A short helix, the loop beyond it and a second helix offer a binder a mixed surface, with aliphatic side chains interspersed among acids and exposed backbone. The chemical problem is to cover the greasy parts without leaving polar groups buried and unpaired. Here the target is a transcriptional regulator from Bacillaceae, and the binder is an antibody Fv. All structures and binding outcomes are computed, and none is measured.

Target sequence: MSNESLLTLFRENLTLLQALGDPVRQDIIIILASNGELNVGEITALTELSRPAVSHHLKILKESNIIRMDKMGKNNVYSLDAKDSLKKLKGLISEVENSCNS

Starting design: VH: EVKLEESGGGLVQPGGSMKLSCAASGFTFKYIIMNWVRQSPEKGLEWVAEINNEFFGNAIYYAESVKERFTILRDDSKSSVYLQMNSLRAEDTGIYYCSRMLVIVRRGILYVMDVWGAGTTVTVSS VL: DIQMTQSPTSLSASVGETVTITCRTSENIDGYLTWYQQKQGKSPQVLVYNANILKDGVPSRFSGSGSGTQYSLKINSLQPEDFGTYYCQHFHKYPWTFGGGTKLEIK

In silico complex, binder last:
């Protein structure tokens, strides 16, 4: 594997790693995993954060393909949807692991 | 409206079996941790069993007093949790509540049994 | 198992009085404690969680405090609707044990 190929894999995972590296976003992920599909107000009630802060972090998680938003009546409802993003991360981890074992 | 409704209680002889049901509505059941709690005049409130959601492998925990005699089960397609009770004893007599448990994150993980059903009465008597 | 000892077991008080109910634990529970009110013939209702956080809709005359192994529920200016039984429960480690209850009766 070339140095450029490994760097490309790191860059492809950059947004995901930045999104997951924040304790607040980790808290929101746990909330969604444990309480299900929730709107912004419901997530806010389960944290110590302000509603604008929760909305900011949800935007980042959505843009990183960790969560999805569905419109349900008047409310936007968020849920975990990280299958494709986790597949990319697993690819990076496997390649780094292979390099360390060589 | 979040609502829990227990059923299936009644009179049973010692050594007998009984299955309790808890029907949930007003929330997305499959994500929620569910618990059974019982109440008697002699022991007060006593936690009985818990079942987690599928993300956490449907992890199950029992009070030692009921372990290997009781089985907690969930059916997410029916929004229901069950308690199969075998080898019943007089000390199992009481009101059985189901309760949902919310997960709140405030510096750490907080658990809150925020909604309880009205309960179903189990009497174990000769 | 973590033992939860409530005191007093029963308490008589008049409307307008202030009362304090305590919950002592056999080991540190890091503030992971919930207070419930149970009225005759009803299921328990959450008043306070995480030792001191008042549930939405609960009157401000209720307050919780404590840390470590000692916790208190205070009820200022008792109202007729406050009479019933109060329980503590911890969420530190399995099993999620309850206190024995405190029955609050009108004098």
């Amino acid at each position: 594997m070339s140095n450029e190929s490994l760097l490309t894999l790191f860059r492809e995972n950059l947004t995901l790693l930045q999104a997951l590296g924040d304790p607040v976003r980790q808290d929101i992920i746990i909330i969604l995993a444990s309480n299900g599909e929730l709107n912004v107000g419901e997530i806010t009630a389960l944290t110590e954060l302000s509603r604008p802060a929760v909305s900011h972090h949800l935007k980042i998680l959505k843009e990183s393909n960790i969560i999805r938003m569905d419109k349900m009546g008047k409310n936007n409802v968020y849920s975990l949807d990280a299958k494709d993003s986790l597949k990319k991360l697993k690819g990076l981890i496997s390649e780094v692991e292979n390099s360390c074992n060589s | 409206e979040v609502k829990l409704e227990e059923s299936g209680g009644g009179l049973v002889q010692p050594g007998g079996s009984m299955k309790l049901s808890c029907a949930a509505s007003g929330f997305t059941f499959k994500y929620i941790i569910m618990n059974w709690v019982r109440q008697s005049p002699e022991k007060g409130l006593e936690w009985v069993a818990e079942i987690n959601n599928e993300f956490f492998g449907n992890a199950i925990y029992y009070a030692e007093s009921v372990k290997e005699r009781f089985t907690i089960l969930r059916d997410d397609s029916k929004s229901s949790v069950y308690l199969q009770m075998n080898s019943l004893r007089a000390e199992d007599t009481g009101i059985y509540y189901c309760s949902r448990m919310l997960v709140i994150v405030r510096r750490g993980i907080l658990y809150v049994m925020d909604v309880w059903g009205a309960g179903t009465t189990v009497t174990v008597s000769s | 198992d973590i033992q939860m000892t409530q005191s007093p077991t029963s308490l008589s008080a008049s409307v307008g009085e202030t009362v304090t109910i305590t919950c002592r634990t056999s080991e540190n529970i890091d503030g992971y404690l919930t207070w419930y009110q149970q009225k005759q013939g009803k299921s328990p209702q959450v008043l306070v969680y995480n030792a001191n956080i008042l549930k939405d809709g609960v009157p401000s005359r209720f307050s919780g405090s404590g840390s470590g192994t000692q916790y208190s529920l205070k009820i200022n200016s008792l109202q007729p609707e406050d009479f019933g039984t109060y329980y503590c429960q911890h969420f530190h480690k399995y099993p999620w044990t309850f206190g024995g209850g405190t029955k609050l009766e009108i004098k």

HC and LC mark the antibody's heavy and light chains, each numbered sequentially. Residues without a chain label belong to the target. Each trial alters the working design, the best so far, and is compared with it.

## Trial 1: HC 32, 53 and 102

The swaps are HC Ile32Leu, Asn53Asp and Leu102Phe. The isoleucine rests against Asn35, the asparagine hydrogen-bonds to the Ala33 backbone, and the leucine grazes Asn35 and Leu46. In silico, affinity declines, and the swaps are dropped. No reliable pose emerges. Aspartate lacks asparagine's side-chain hydrogen-bond donor, which is one possible cause among three changes.

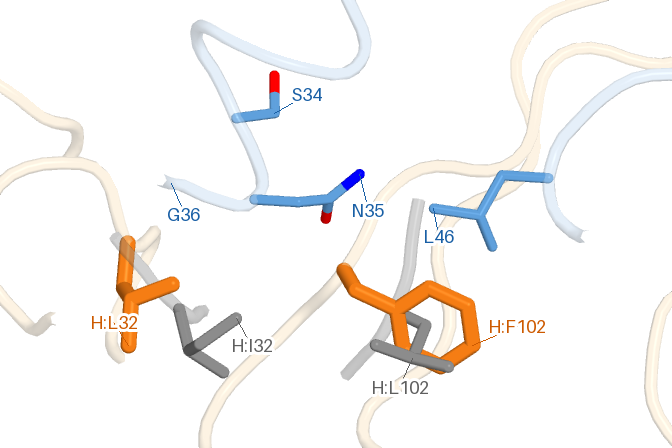
HC Ile32Leu and Leu102Phe near Asn35 and Leu46, with old side chains gray, new ones orange and target residues blue. Each close-up shows one of several predicted models, with close polar atoms joined by dashes; the text goes by what most predictions agree on, which may be fewer bonds.

## Trial 2: HC 102 and 105

HC Leu102Asn replaces that same leucine. HC Val105His replaces a valine that contacts Asp27 and Ile31 and shares a backbone hydrogen bond with Leu46. Should the binder carry both, its affinity is expected to fall, so neither is kept. The pose is uncertain, but both swaps put polar groups where aliphatic surfaces had met.

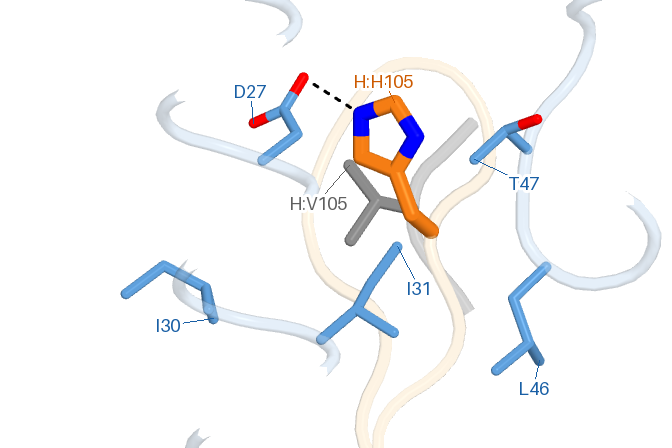
HC Val105His beside Asp27, Ile31 and Leu46.

## Trial 3: HC 53, 103 and 104

HC Asn53Phe removes the Ala33 hydrogen-bond partner. HC Val103Gln changes a residue that lies against Ser34 and bonds to Asn35 through its backbone, while HC Ile104Trp changes a Leu46 contact. The predicted effect on binding is strongly detrimental, and the set is discarded. With no dependable pose, crowding by three larger side chains is only a guess.

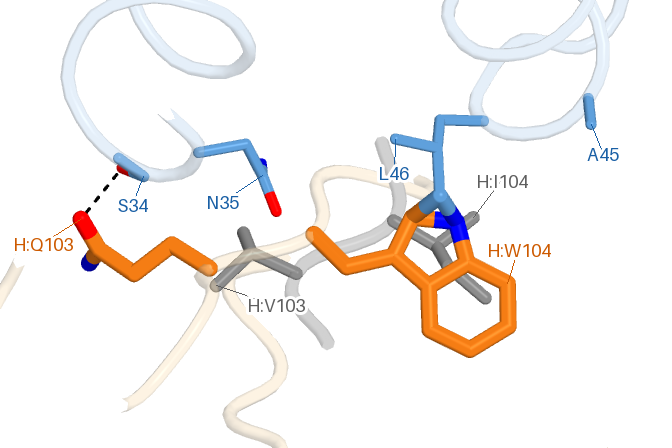
HC Val103Gln and Ile104Trp near Ser34, Asn35 and Leu46.

## Trial 4: HC 101 and 105

HC Met101Val alters a residue without steady target contact, and HC Val105Ile lengthens the side chain facing Asp27 and Ile31. The model suggests that the pair leaves affinity higher than before, and both enter the working design. HC Ile105 keeps valine's contacts and also reaches Ile30, while HC Val101 brushes Asn35. The extra carbon plausibly covers more of the helix's nonpolar face, though either swap may contribute.

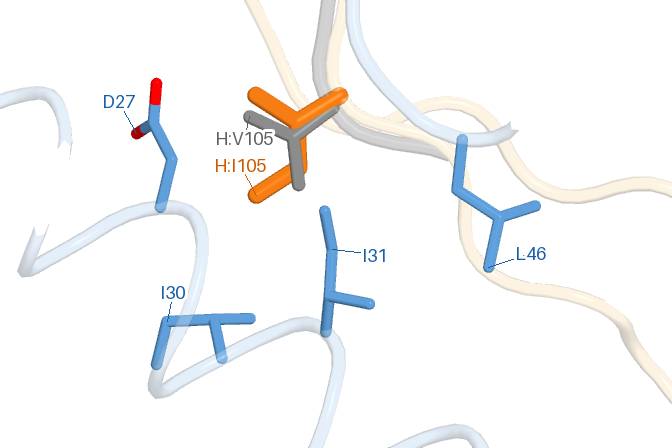
HC Val105Ile beside Asp27, Ile30, Ile31 and Leu46.

## Trial 5: HC 104 and 106

HC Ile104Leu reshapes a Leu46 contact, and HC Arg106Tyr replaces an arginine lying against Glu48. Computed affinity declines, so the working design stands. The leucine still meets Leu46, and the tyrosine touches both Thr47 and Glu48. Losing a positive charge beside glutamate may outweigh the added contact.

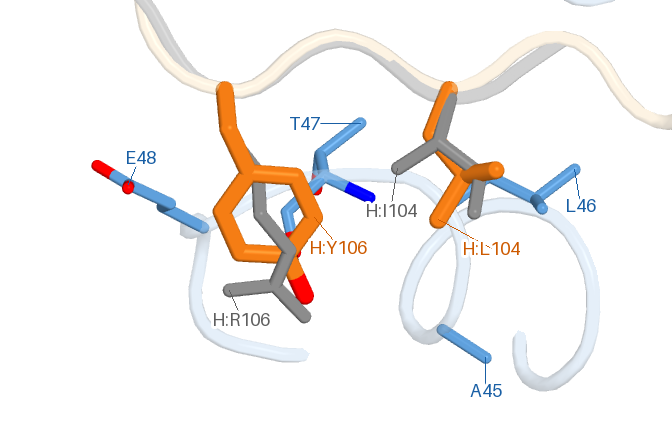
HC Arg106Tyr and Ile104Leu near Leu46, Thr47 and Glu48.

## Trial 6: HC 31 and 101

HC Tyr31Asn removes a ring that covers Gly36 and Glu37, and HC Val101Ala trims a marginal Asn35 contact. Should the binder carry these, its affinity is predicted to fall sharply, and they are set aside. The variant cannot be placed confidently. Asparagine may be too small to cover the loop as tyrosine does.

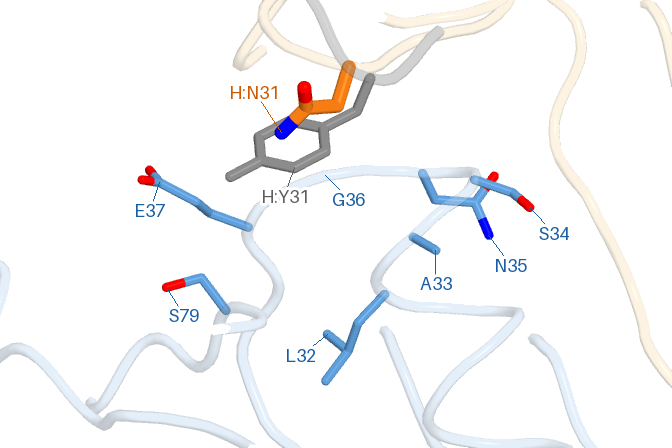
HC Tyr31Asn near Asn35, Gly36 and Glu37.

## Trial 7: HC 31 and 105

HC Tyr31His puts a smaller ring over Gly36 and Glu37. HC Ile105Val shortens the side chain spanning Asp27, Ile30 and Ile31. The modelled effect on binding is detrimental, and neither is retained. Histidine keeps Gly36 but loses Glu37, and valine loses Ile30. Reduced reach at either position could explain the decline.

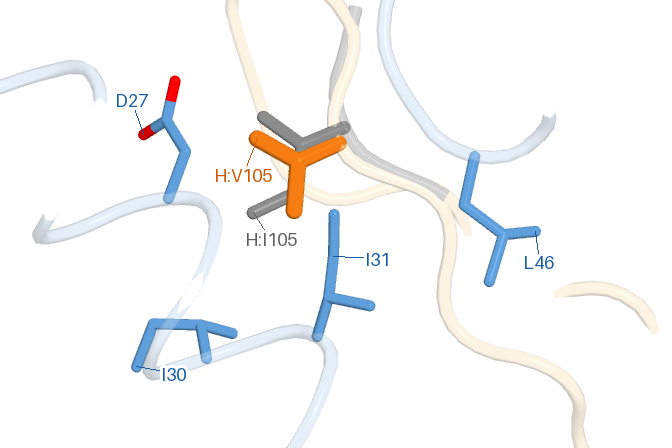
HC Ile105Val beside Asp27, Ile30 and Ile31.

## Trial 8: HC 33 and 107, LC 91

HC Ile33Ala, HC Arg107Ser and LC Phe91Tyr all change residues with no steady hold on the target. The model suggests higher affinity than before, and all three are carried forward. Of the new residues, only HC Ser107 reaches the target, skimming Glu48. Elsewhere, HC Phe56 picks up contact with Ser34. These small differences do not explain the gain, which may reflect how the antibody's loops settle.

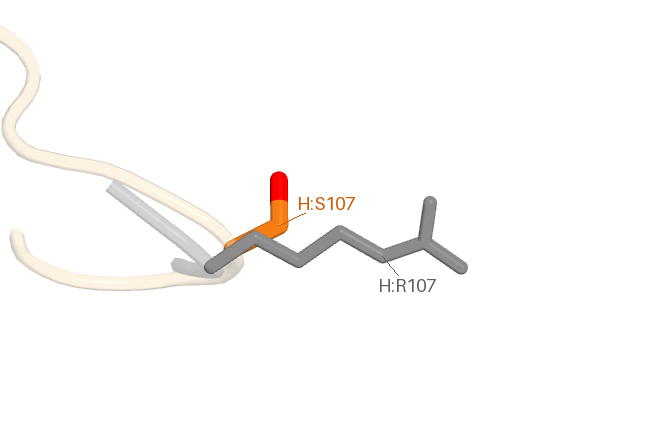
HC Arg107Ser, with no target residue close enough to be drawn.

## Trial 9: HC 28, 31 and 103

HC Thr28Arg replaces a faint Glu37 contact. HC Tyr31Phe alters a ring that covers Gly36 and Glu37 and now hydrogen-bonds to the latter. HC Val103Ser changes the residue against Ser34 and Asn35. In silico, affinity drops steeply, and the swaps are rejected. No trustworthy pose results, although losing tyrosine's hydroxyl and valine's nonpolar bulk could both matter.

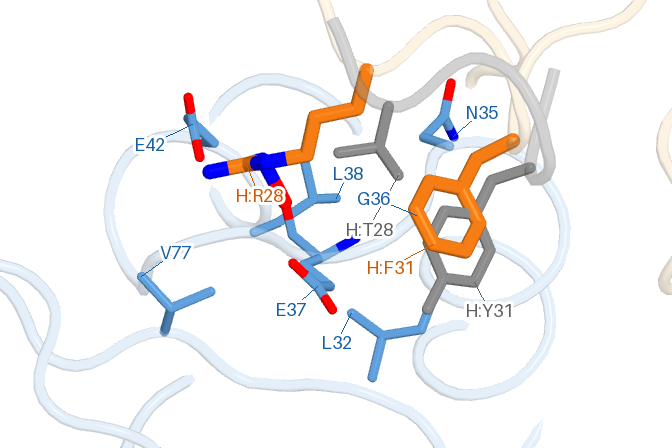
HC Tyr31Phe and Thr28Arg near Gly36 and Glu37.

## Trial 10: HC 102 and 107

HC Leu102Asn replaces a leucine now settled against Leu46, and HC Ser107Thr enlarges the residue skimming Glu48. With both, the binder's affinity is expected to fall a long way, so the working design is unchanged. The pose is unresolved. As in trial 2, an amide may be a poor partner for Leu46, but neither trial tests it alone.

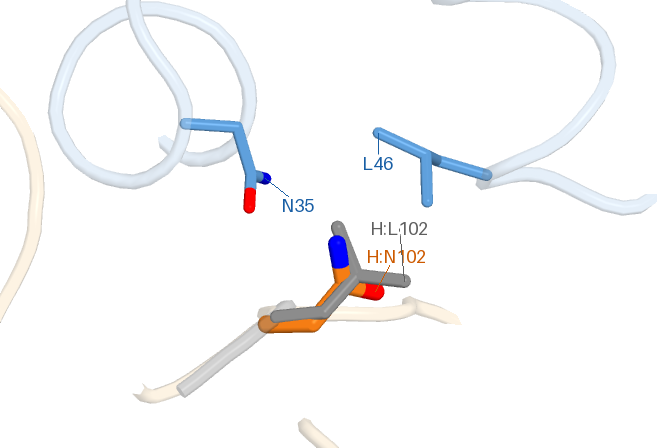
HC Leu102Asn near Asn35 and Leu46.

## Trial 11: HC 55, 56 and 105

HC Phe55Met removes a ring from Ala33 and Leu80, and HC Phe56Leu removes one from Ala33 and Ser34. HC Ile105Tyr introduces a ring where isoleucine meets Asp27, Ile30 and Ile31. The predicted effect on binding is severely detrimental, and none is adopted. No firm pose shows why. Flat rings may suit the small Ala33 better, or tyrosine may crowd the helix.

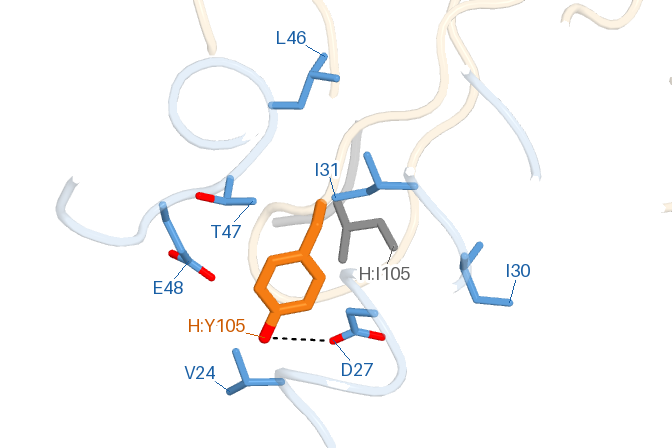
HC Ile105Tyr among Asp27, Ile30, Ile31 and Leu46.

## Trial 12: HC 31, 56 and 105

HC Tyr31Lys changes the ring at Gly36 and Glu37, HC Phe56Glu the ring at Ala33 and Ser34, and HC Ile105Trp the contact with Asp27, Ile30 and Ile31. The model suggests far lower affinity, and the set is abandoned. The placement is again unreliable. Any attraction between lysine and Glu37 seems insufficient to offset two lost rings and a bulky indole.

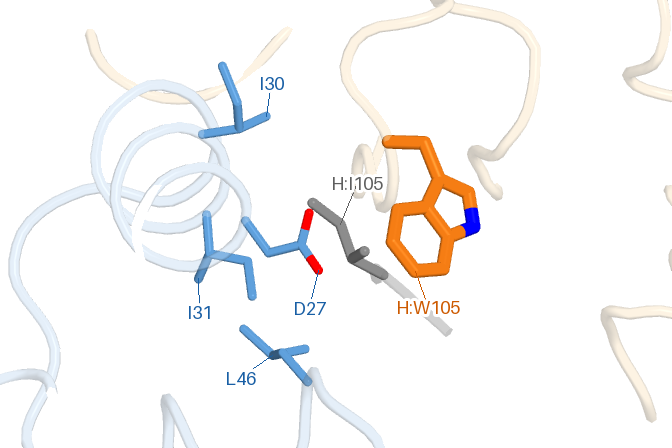
HC Ile105Trp, laid onto the earlier design's pose, beside Asp27, Ile30, Ile31 and Leu46.

## Trial 13: HC 53, 110 and 112

HC Asn53Ser shortens the residue bonded to the Ala33 backbone. HC Leu110Ile and Val112Leu change residues without steady target contact. In silico, affinity improves, and all three join the working design. None of the new side chains steadily touches the target, but HC Arg106 gains hydrogen bonds to the backbone of Ala45 and Thr47. The Ala33 bond thus appears dispensable, and a subtle loop adjustment may position the arginine better.

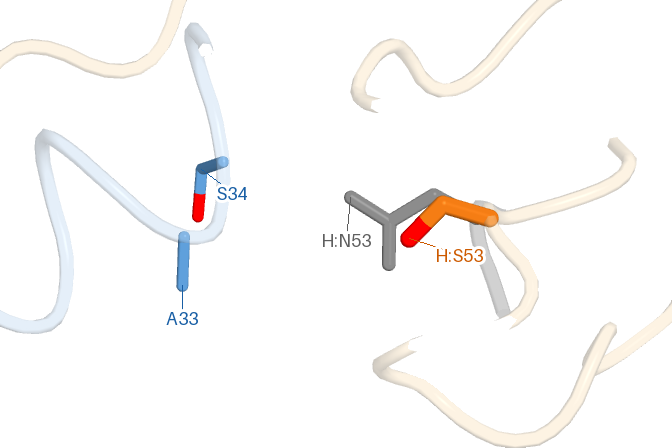
HC Asn53Ser near Ala33 and Ser34.

## Trial 14: HC 31, 32 and 103

HC Tyr31Phe alters the Gly36 and Glu37 contact, HC Ile32Leu the Asn35 contact, and HC Val103Leu the residue against Ser34 and Asn35. Should the binder carry all three, its affinity is predicted to fall greatly, and they are not kept. Phenylalanine holds Gly36 but loses Glu37. Both leucines preserve the old contacts, HC Leu103 adds Ile30, and HC Leu102 now rests on Asn35. Extra packing evidently guarantees nothing, and the lost Glu37 contact is a possible cause, as in trial 7.

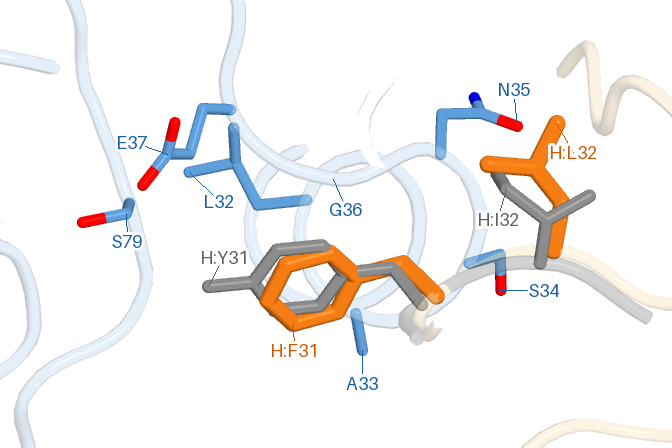
HC Tyr31Phe and Ile32Leu near Asn35, Gly36 and Glu37.

## Trial 15: HC 112 and LC 52

HC Leu112Ile and LC Asn52Asp change residues with no steady target contact. The computed effect on binding is about neutral, and the working design stays as it is. Neither replacement engages the target, which probably explains the indifference.

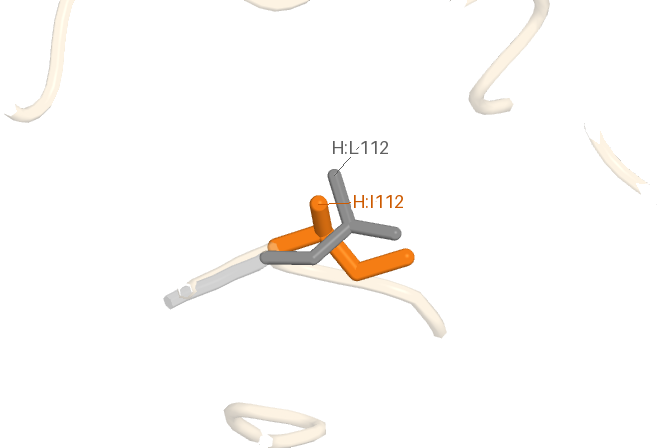
HC Leu112Ile, with no target residue close enough to be drawn.

## What the site asks of a binder

The best design combines trials 4, 8 and 13: HC Ile33Ala, Asn53Ser, Met101Val, Val105Ile, Arg107Ser, Leu110Ile and Val112Leu, with LC Phe91Tyr. Its predicted binding is far better than that of the starting design, and its modelled interface is moderately confident.

Final design: VH: EVKLEESGGGLVQPGGSMKLSCAASGFTFKYIAMNWVRQSPEKGLEWVAEINSEFFGNAIYYAESVKERFTILRDDSKSSVYLQMNSLRAEDTGIYYCSRVLVIIRSGIIYLMDVWGAGTTVTVSS VL: DIQMTQSPTSLSASVGETVTITCRTSENIDGYLTWYQQKQGKSPQVLVYNANILKDGVPSRFSGSGSGTQYSLKINSLQPEDFGTYYCQHYHKYPWTFGGGTKLEIK

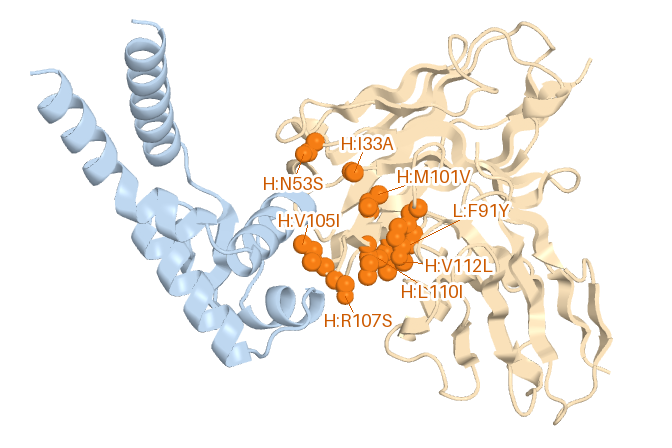
The whole final complex, with the target pale blue, the binder pale orange and side chains that differ from the start as orange spheres.

The predictions favor an interface carried by the heavy chain, especially its third hypervariable loop. They favor branched aliphatic residues there, with HC Leu102 and Ile104 against Leu46, HC Val103 against Ser34, and HC Ile105 across Asp27, Ile30 and Ile31. The backbone at HC 103 and 105 hydrogen-bonds to Asn35 and Leu46, respectively. HC Arg106 supplies a positive charge near Glu48 and donors for the Ala45 and Thr47 backbone.

Around this core, the favored arrangement has HC Tyr31 over Gly36 and Glu37, HC Ile32 at Asn35, and the rings of HC Phe55 and Phe56 around Ala33. Gains can also come from positions that scarcely touch the target. The predictions argue against polar or aromatic replacements at HC 102 to 105, and against giving up the arginine, the tyrosine or the two phenylalanines. Because every trial combines swaps, these preferences remain inferences from groups of changes.